A phenylalanine on a strand of ribonuclease P protein component 2, from Halobacteria, marks the site this nanobody addresses, with a second phenylalanine and two short loops nearby.

Target: MKHLPKHLQPRYRYLAVEFTLAHERSVTREEFQKACWVSARQLLGDTGSANCGLQVVKFTFNNEHGKAIVRVRRNTESKARAAIACIAKISDTPAFIFIRGTSGTVRSCEEKYLHGPSL

Starting nanobody: QVQLQESGGGLVQAGGSLRLSCAASGSSFSFNRMGWYRQAPGKQREFVAISHLGRIMYAGSVKGRFTISRDNAKNTVYLQMNSLEPEDTAVYYCNVRRGSISYWGQGTQVTVSA

In silico complex, binder last:
């Protein structure tokens, strides 16, 4: 995949993200999405964050523990990973963020990183 | 199946210190997250200190005064509380997690008199 000609390479990469909250509350997909966008803008600026095309495409939340798949444009994976790792809180709630890994498809991301036990 | 035994609470004068302990039994599993929460009368339970996969977080009100530590071999988490203030008066709860499953202790009372 990585060594294919550019017109044959996937347009997106998928990051597996787990997070846990310090407080008892629920977190919506929209709140997590916003936390990602805010961090990306702070770290990369308006243009850099827009270039990532960061989008939460899978989201589950249970018992103060969240699992998400974040889609980013290819060639922005490292910057997007850094932005997500820098998230210290989701809305007003302190959180631990763990990036499990990355993949070229949502299915592979789920199977490799989100199938097993929660962190 | 998992049982948590908290100890070390009590009455102390302002400026004093206490050390809380919480031992987990009934399972040989290591816990990814261990921590302390507290609930004062008329208030919602709030986090105090959390240790998760080698990372530590403190509530702003206790940072610099409280220290969380853990002994994985004994499945025990500690909270060293220094420079105690009357506002620290609360029931302190031990919390441990394995993955998304959370276990809570019964609580130990800490009372800080002026």

All structures and effects here come from computer prediction, not measurement. Numbering is sequential along each chain, without an antibody scheme.

Initially, the binder's CDR2 covers target F96 and F98, while binder R33, Y37 and F47 meet the stretch from target T20 to H23. Binder R97, in CDR3, hydrogen-bonds to the backbone of target N63. Each mutant is made from and compared with the template, the best design so far.

## Mutant 1

Might the F31L + H52F + M57F mutant be expected to bind the target more poorly?

Result: No; predicted binding is similar, and the template stays. In CDR2, F52 keeps histidine's neighbours but cannot hydrogen-bond to the backbone of target L119, and F57 retains target F96 while leaving P94 and A95. CDR1 position 31 makes no lasting contact either way. New CDR3 contacts with target S118 and N62 may offset the losses.

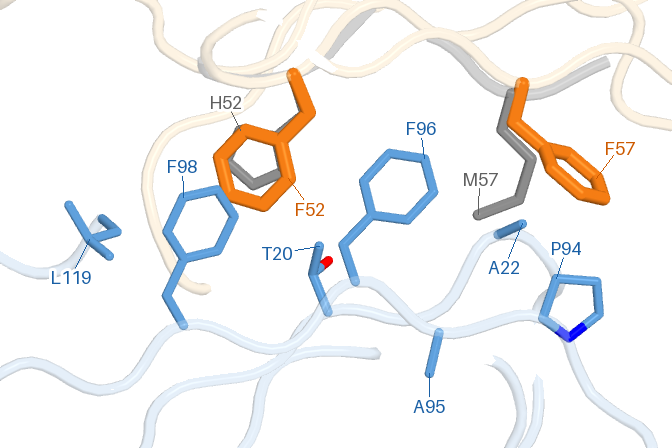
H52F + M57F near target T20, F96, F98 and L119, with old side chains gray, new ones orange and target residues blue. Each close-up shows one of several predicted models, with close polar atoms joined by dashes; only those that persist from model to model count as bonds in the text.

## Mutant 2

Does M57F alone make this binder stickier to the target?

Result: No, it is predicted to be far less sticky. Methionine lies along target P94, A95 and F96, a fit that a rigid ring may not reproduce in this template. The mutant cannot be placed reliably, so its contacts are unknown.

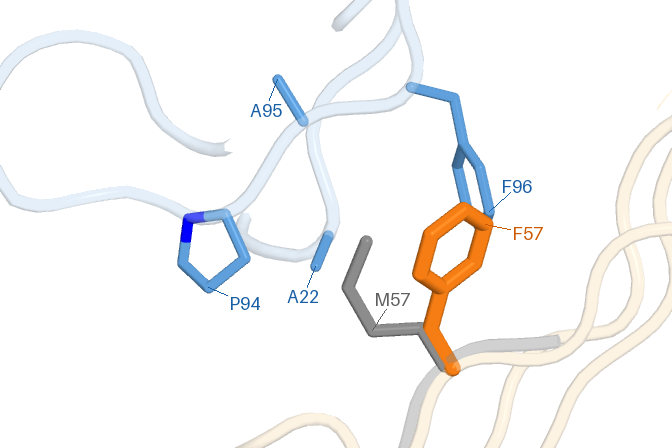
M57F overlaid on the template's pose, beside target P94, A95 and F96.

## Mutant 3

Is the I50R mutant worth synthesizing if the goal is tighter binding?

Result: No, it is expected to bind far worse. In CDR2, I50 rests against target A22 and F96. No dependable pose emerges for arginine, whose length and charge probably suit this nonpolar spot badly.

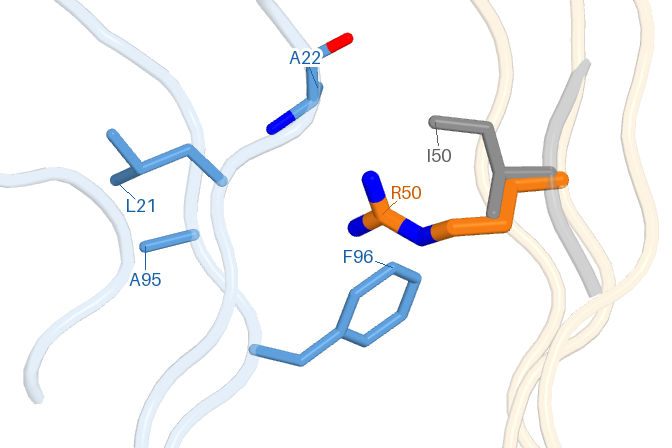
I50R overlaid on the template's pose, beside target A22 and F96.

## Mutant 4

Will the target be bound less tightly after G99F?

Result: No, about equally tightly in the prediction, so G99 stays. This CDR3 glycine only grazes target H65, S118 and L119. Phenylalanine reaches P117, near the target's chain end, with no evident benefit.

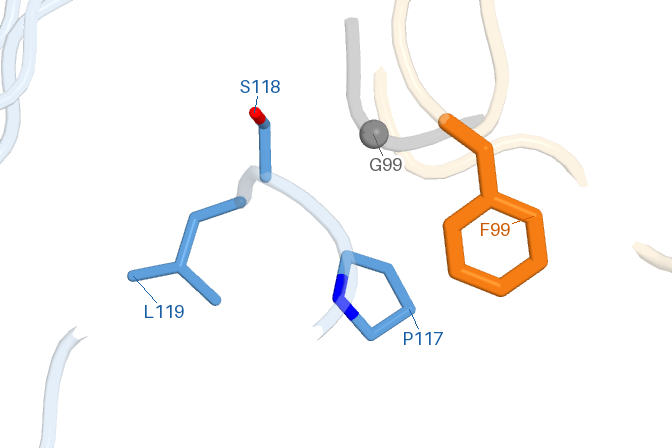
G99F beside target P117, S118 and L119.

## Mutant 5

Might R97K be expected to weaken binding?

Result: No; computed binding is similar, and R97 stays. Arginine's hydrogen bond to the backbone of target N63 gives way to a salt bridge from lysine to target E64, apparently an even trade.

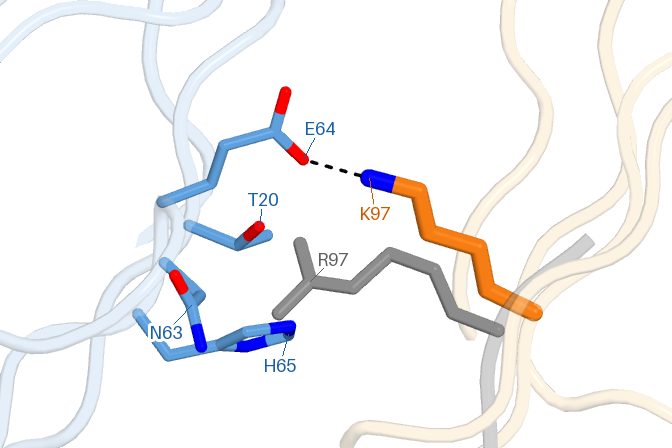
R97K beside target N63, E64 and H65.

## Mutant 6

Does I50V make the binder stickier?

Result: No, it is predicted to be less sticky. Valine, one carbon smaller, still touches target F96 but loses A22, suggesting that isoleucine fills this space better.

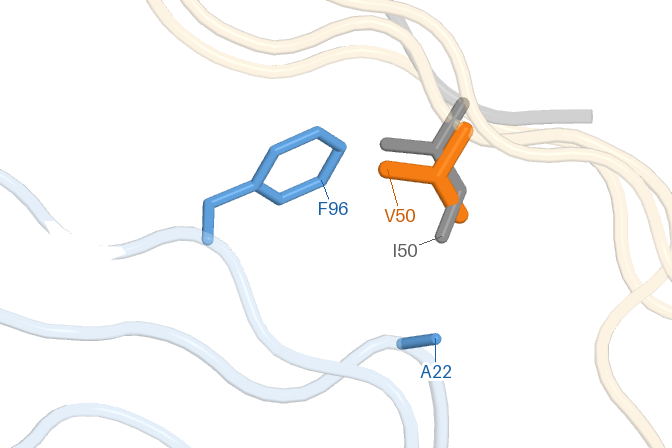
I50V beside target A22 and F96.

## Mutant 7

Is M57F + G99S + I101S worth synthesizing for tighter binding?

Result: Yes, likely worth it; predicted binding improves, and this becomes the template. The binder settles differently, with F57 against target F96 and F98, and H52 leaving target F96 and gaining H65. In CDR3, S99 meets target N62, and previously unengaged position 101 makes a backbone-mediated hydrogen bond with target N63. Small polar residues may let CDR3 approach this polar patch, but no single substitution can take the credit. M57F was harmful alone, so context matters.

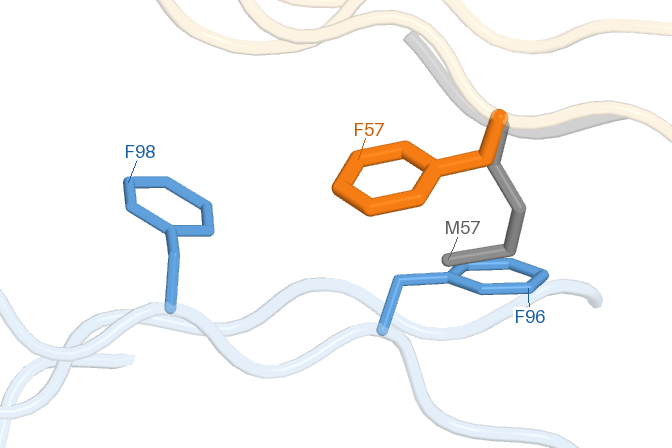
M57F beside target F96 and F98, with the old binder overlaid on the new pose.

## Mutant 8

Will the target be held less tightly after S99Y?

Result: Yes, far less tightly, by prediction. Tyrosine exchanges serine's contact with target N62 for backbone hydrogen bonds with N63 and E64, while binder R98 loses its bond to target N63. The bulky ring may distort the loop's fit at a cost the new bonds cannot repay.

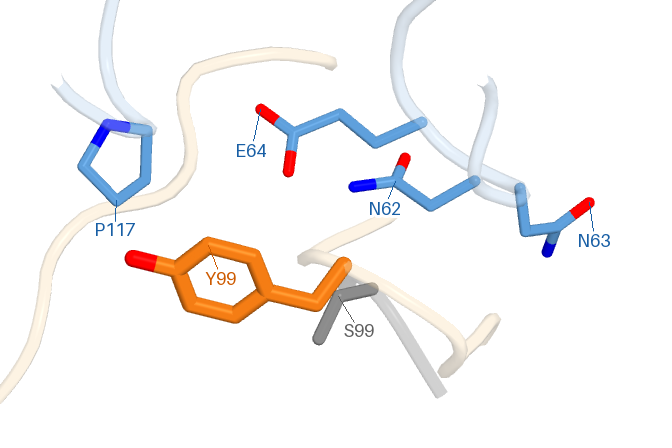
S99Y beside target N62, N63 and E64.

## Mutant 9

Might the H52Q mutant bind more poorly?

Result: Yes, much poorer binding is expected. H52 nestles among target F19, T20, H65 and F98, where a flexible polar amide may be a poor replacement for a flat ring. The mutant's placement is too uncertain to check this.

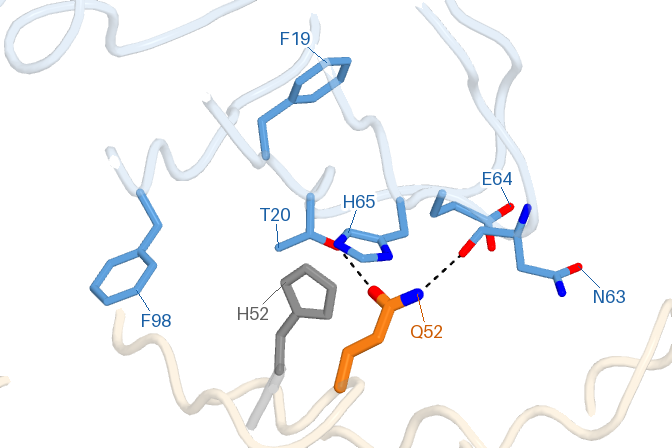
H52Q among target F19, T20, H65 and F98.

## Mutant 10

Does L53D + F57Y + S99N make the binder stickier?

Result: No, it is modelled as far less sticky. In the template, L53 touches target F98, F57 touches F96 and F98, and S99 meets N62. Adding a charge and a hydroxyl beside the target's rings may be costly, but there is no trustworthy pose and no way to apportion blame.

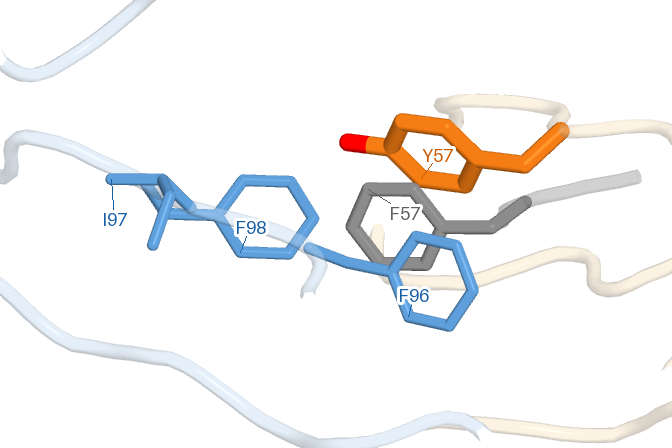
F57Y beside target F96, I97 and F98.

## Mutant 11

Is H52F worth making if tighter binding is the aim?

Result: Yes, likely worth it; it is predicted to bind better and becomes the template. F52 keeps target F19, T20 and H65 while giving up F98. Binder L53 gains target H65, and binder R97 gains target E64. A nonpolar ring seems to suit this niche. The same substitution brought no net gain in mutant 1, where it had different companions and neighbours.

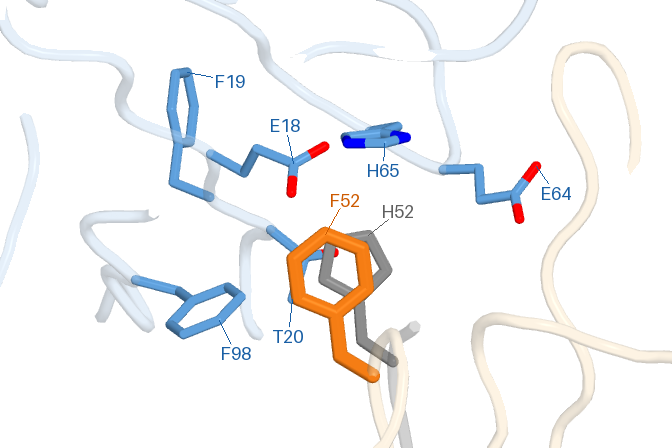
H52F among target F19, T20, H65 and F98.

## Mutant 12

Will the target be bound less tightly after F57K + R97A + S99G?

Result: Yes, computed binding is far weaker. K57 still reaches target F96, but A97 loses arginine's hydrogen bonds to the target backbone at L21 and A22 and its contacts with E24, N63 and E64. G99 lets go of target N62 and N63. The loosened CDR3 is a plausible cause, though the substitutions are not separated.

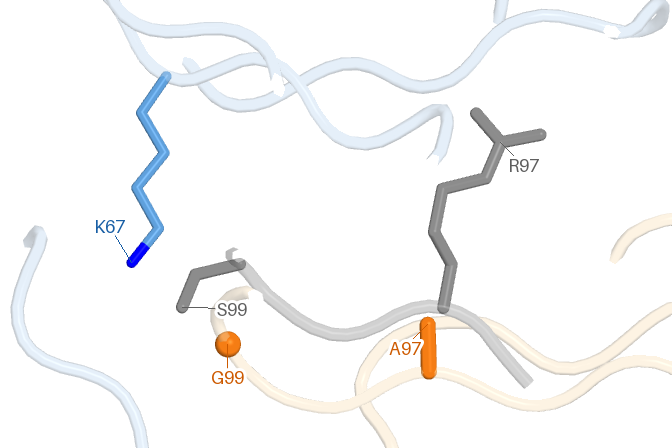
R97A + S99G with target K67, the old binder overlaid on the new pose.

## Mutant 13

Might F52L be expected to give poorer binding?

Result: Yes, poorer binding is expected. The binder moves, and leucine lies against target F96, F98 and L119 instead of F19, T20 and H65. The framework gains contacts, but binder R33 loses its hydrogen bond to target T20. The ring may help hold the template's orientation.

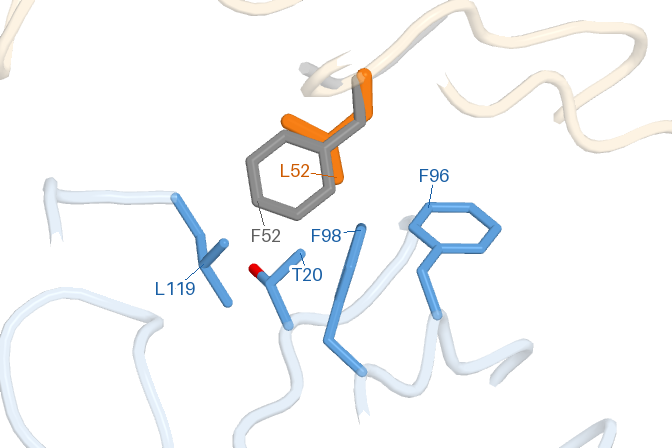
F52L near target T20, F96, F98 and L119, with the old binder overlaid on the new pose.

## Mutant 14

Does L53I + R55V + F57L make the binder stickier?

Result: No, far less sticky, according to the prediction. The original residues touch target H65, F98 and F96, respectively. Their aliphatic replacements yield no reliable pose, suggesting that hydrophobicity without suitable shape and reach is insufficient.

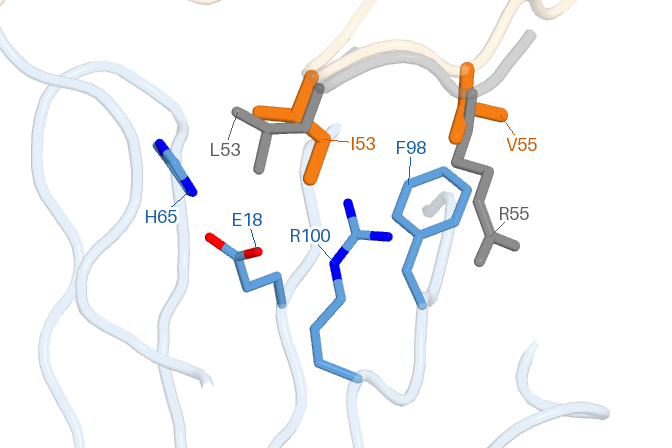
L53I + R55V near target E18, H65 and F98.

## Mutant 15

Is S101N worth synthesizing for tighter binding?

Result: Probably not; predicted binding looks unchanged, and S101 stays. Asparagine only brushes target N63, and the hydrogen bonds to it from binder positions 98 and 101 disappear. New backbone bonds between binder S99 and target E64 may compensate.

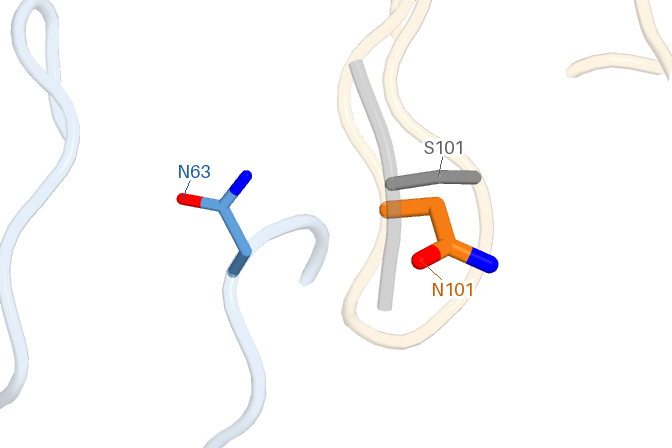
S101N beside target N63.

## Mutant 16

Will the target be held less tightly after R33M + L53I + S102Y?

Result: Yes, far less tightly in the model. In CDR1, methionine cannot make arginine's hydrogen bonds to target T20 and the L21 backbone. I53 moves from target H65 to E18 and F98. In CDR3, Y102 trades a hydrogen bond to target E24 for broader contact and a bond to the E64 backbone, while binder S99 loses target N62 and N63. Losing R33 may matter, but its share is not isolated.

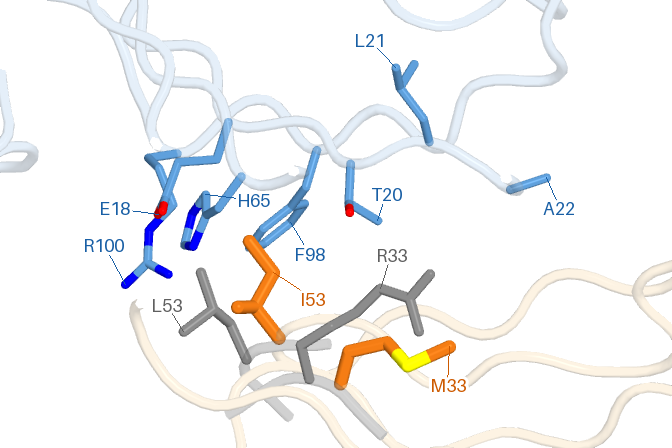
L53I + R33M near target E18, T20, L21, H65 and F98.

## Mutant 17

Might the R98T mutant bind more poorly?

Result: Yes, much poorer binding is expected. This CDR3 position keeps its backbone-mediated hydrogen bond with target N63, so its own contacts do not explain the drop. The effect may be indirect, since neighbouring binder R97 loses its bonds to target L21 and A22.

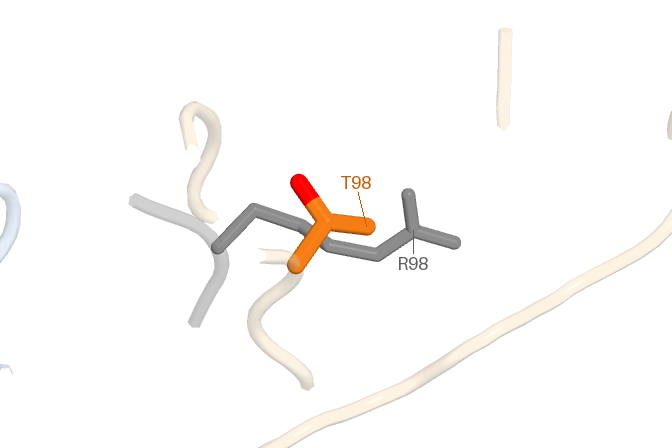
R98T, with the old binder overlaid on the new pose and no target residue near enough to draw.

## Mutant 18

Does N32R + F57L + R98K make the binder stickier?

Result: No, it is predicted to be far less sticky. The binder repositions, with CDR1 residue 32 skimming target S118 instead of E64. L57 adds target P94 to F96, while K98 loses the bond with target N63. Replacing R98 again accompanies a large loss, although the other substitutions may contribute.

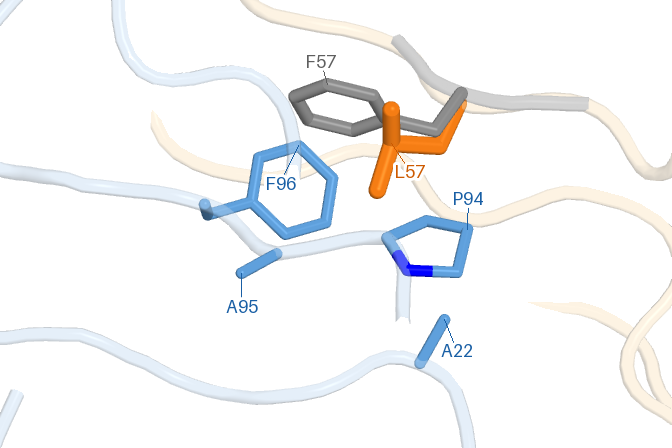
F57L near target P94, A95 and F96, with the old binder overlaid on the new pose.

## Mutant 19

Is R55V worth synthesizing if the goal is tighter binding?

Result: No, it is expected to bind far worse. Both side chains touch target F98, so the contacts leave the loss unexplained. Arginine's reach, or the attraction of its charge to an aromatic ring, may supply something valine cannot.

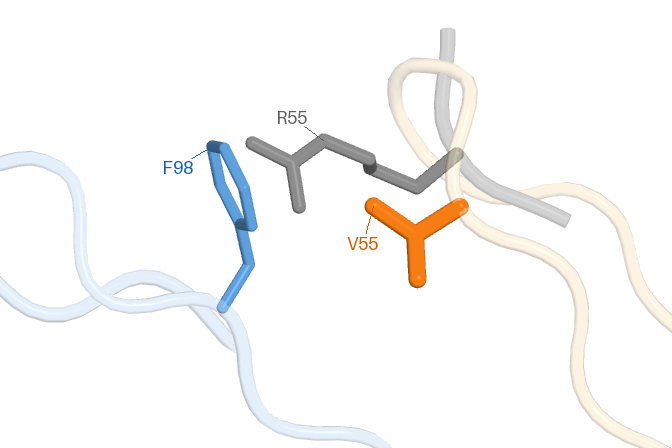
R55V beside target F98.

## What this target wants

The best design is mutant 11, carrying H52F + M57F + G99S + I101S. It is predicted to bind far better than the start, with moderate confidence in the modelled interface.

Final nanobody: QVQLQESGGGLVQAGGSLRLSCAASGSSFSFNRMGWYRQAPGKQREFVAISFLGRIFYAGSVKGRFTISRDNAKNTVYLQMNSLEPEDTAVYYCNVRRSSSSYWGQGTQVTVSA

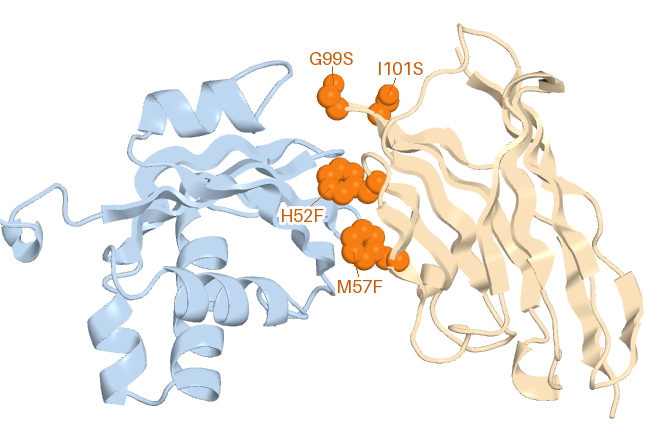
The whole final complex, with the target pale blue, the binder pale orange and side chains that differ from the start as orange spheres.

The predictions favor a largely nonpolar CDR2 over the target's strands. Binder position 52 prefers an aromatic ring against target F19, T20 and H65, with phenylalanine ahead of histidine, leucine and glutamine. Binder I50, F57 and framework F47 cover target F96, although F57 appears in an improvement only alongside the CDR3 serines. Binder L53 meets target H65, and the long R55 lies against target F98.

Around the target's loops, the predictions favor hydrogen bonding. Binder R33, Y37 and R97 hold the target from T20 to A22, while the small polar S99, S101 and S102 meet target N62, N63 and E24. Arginine is favored at binder 98, perhaps for supporting the loop. Position 101 tolerates asparagine, and lysine at 97 is neutral in the starting design.

The predictions argue against arginine or valine at binder 50, losing the ring at 52, shortening R55 or R98, and placing tyrosine at 99 once CDR3 is seated. New contacts alone are a poor guide, because several mutants gain some while losing others and are predicted to bind worse.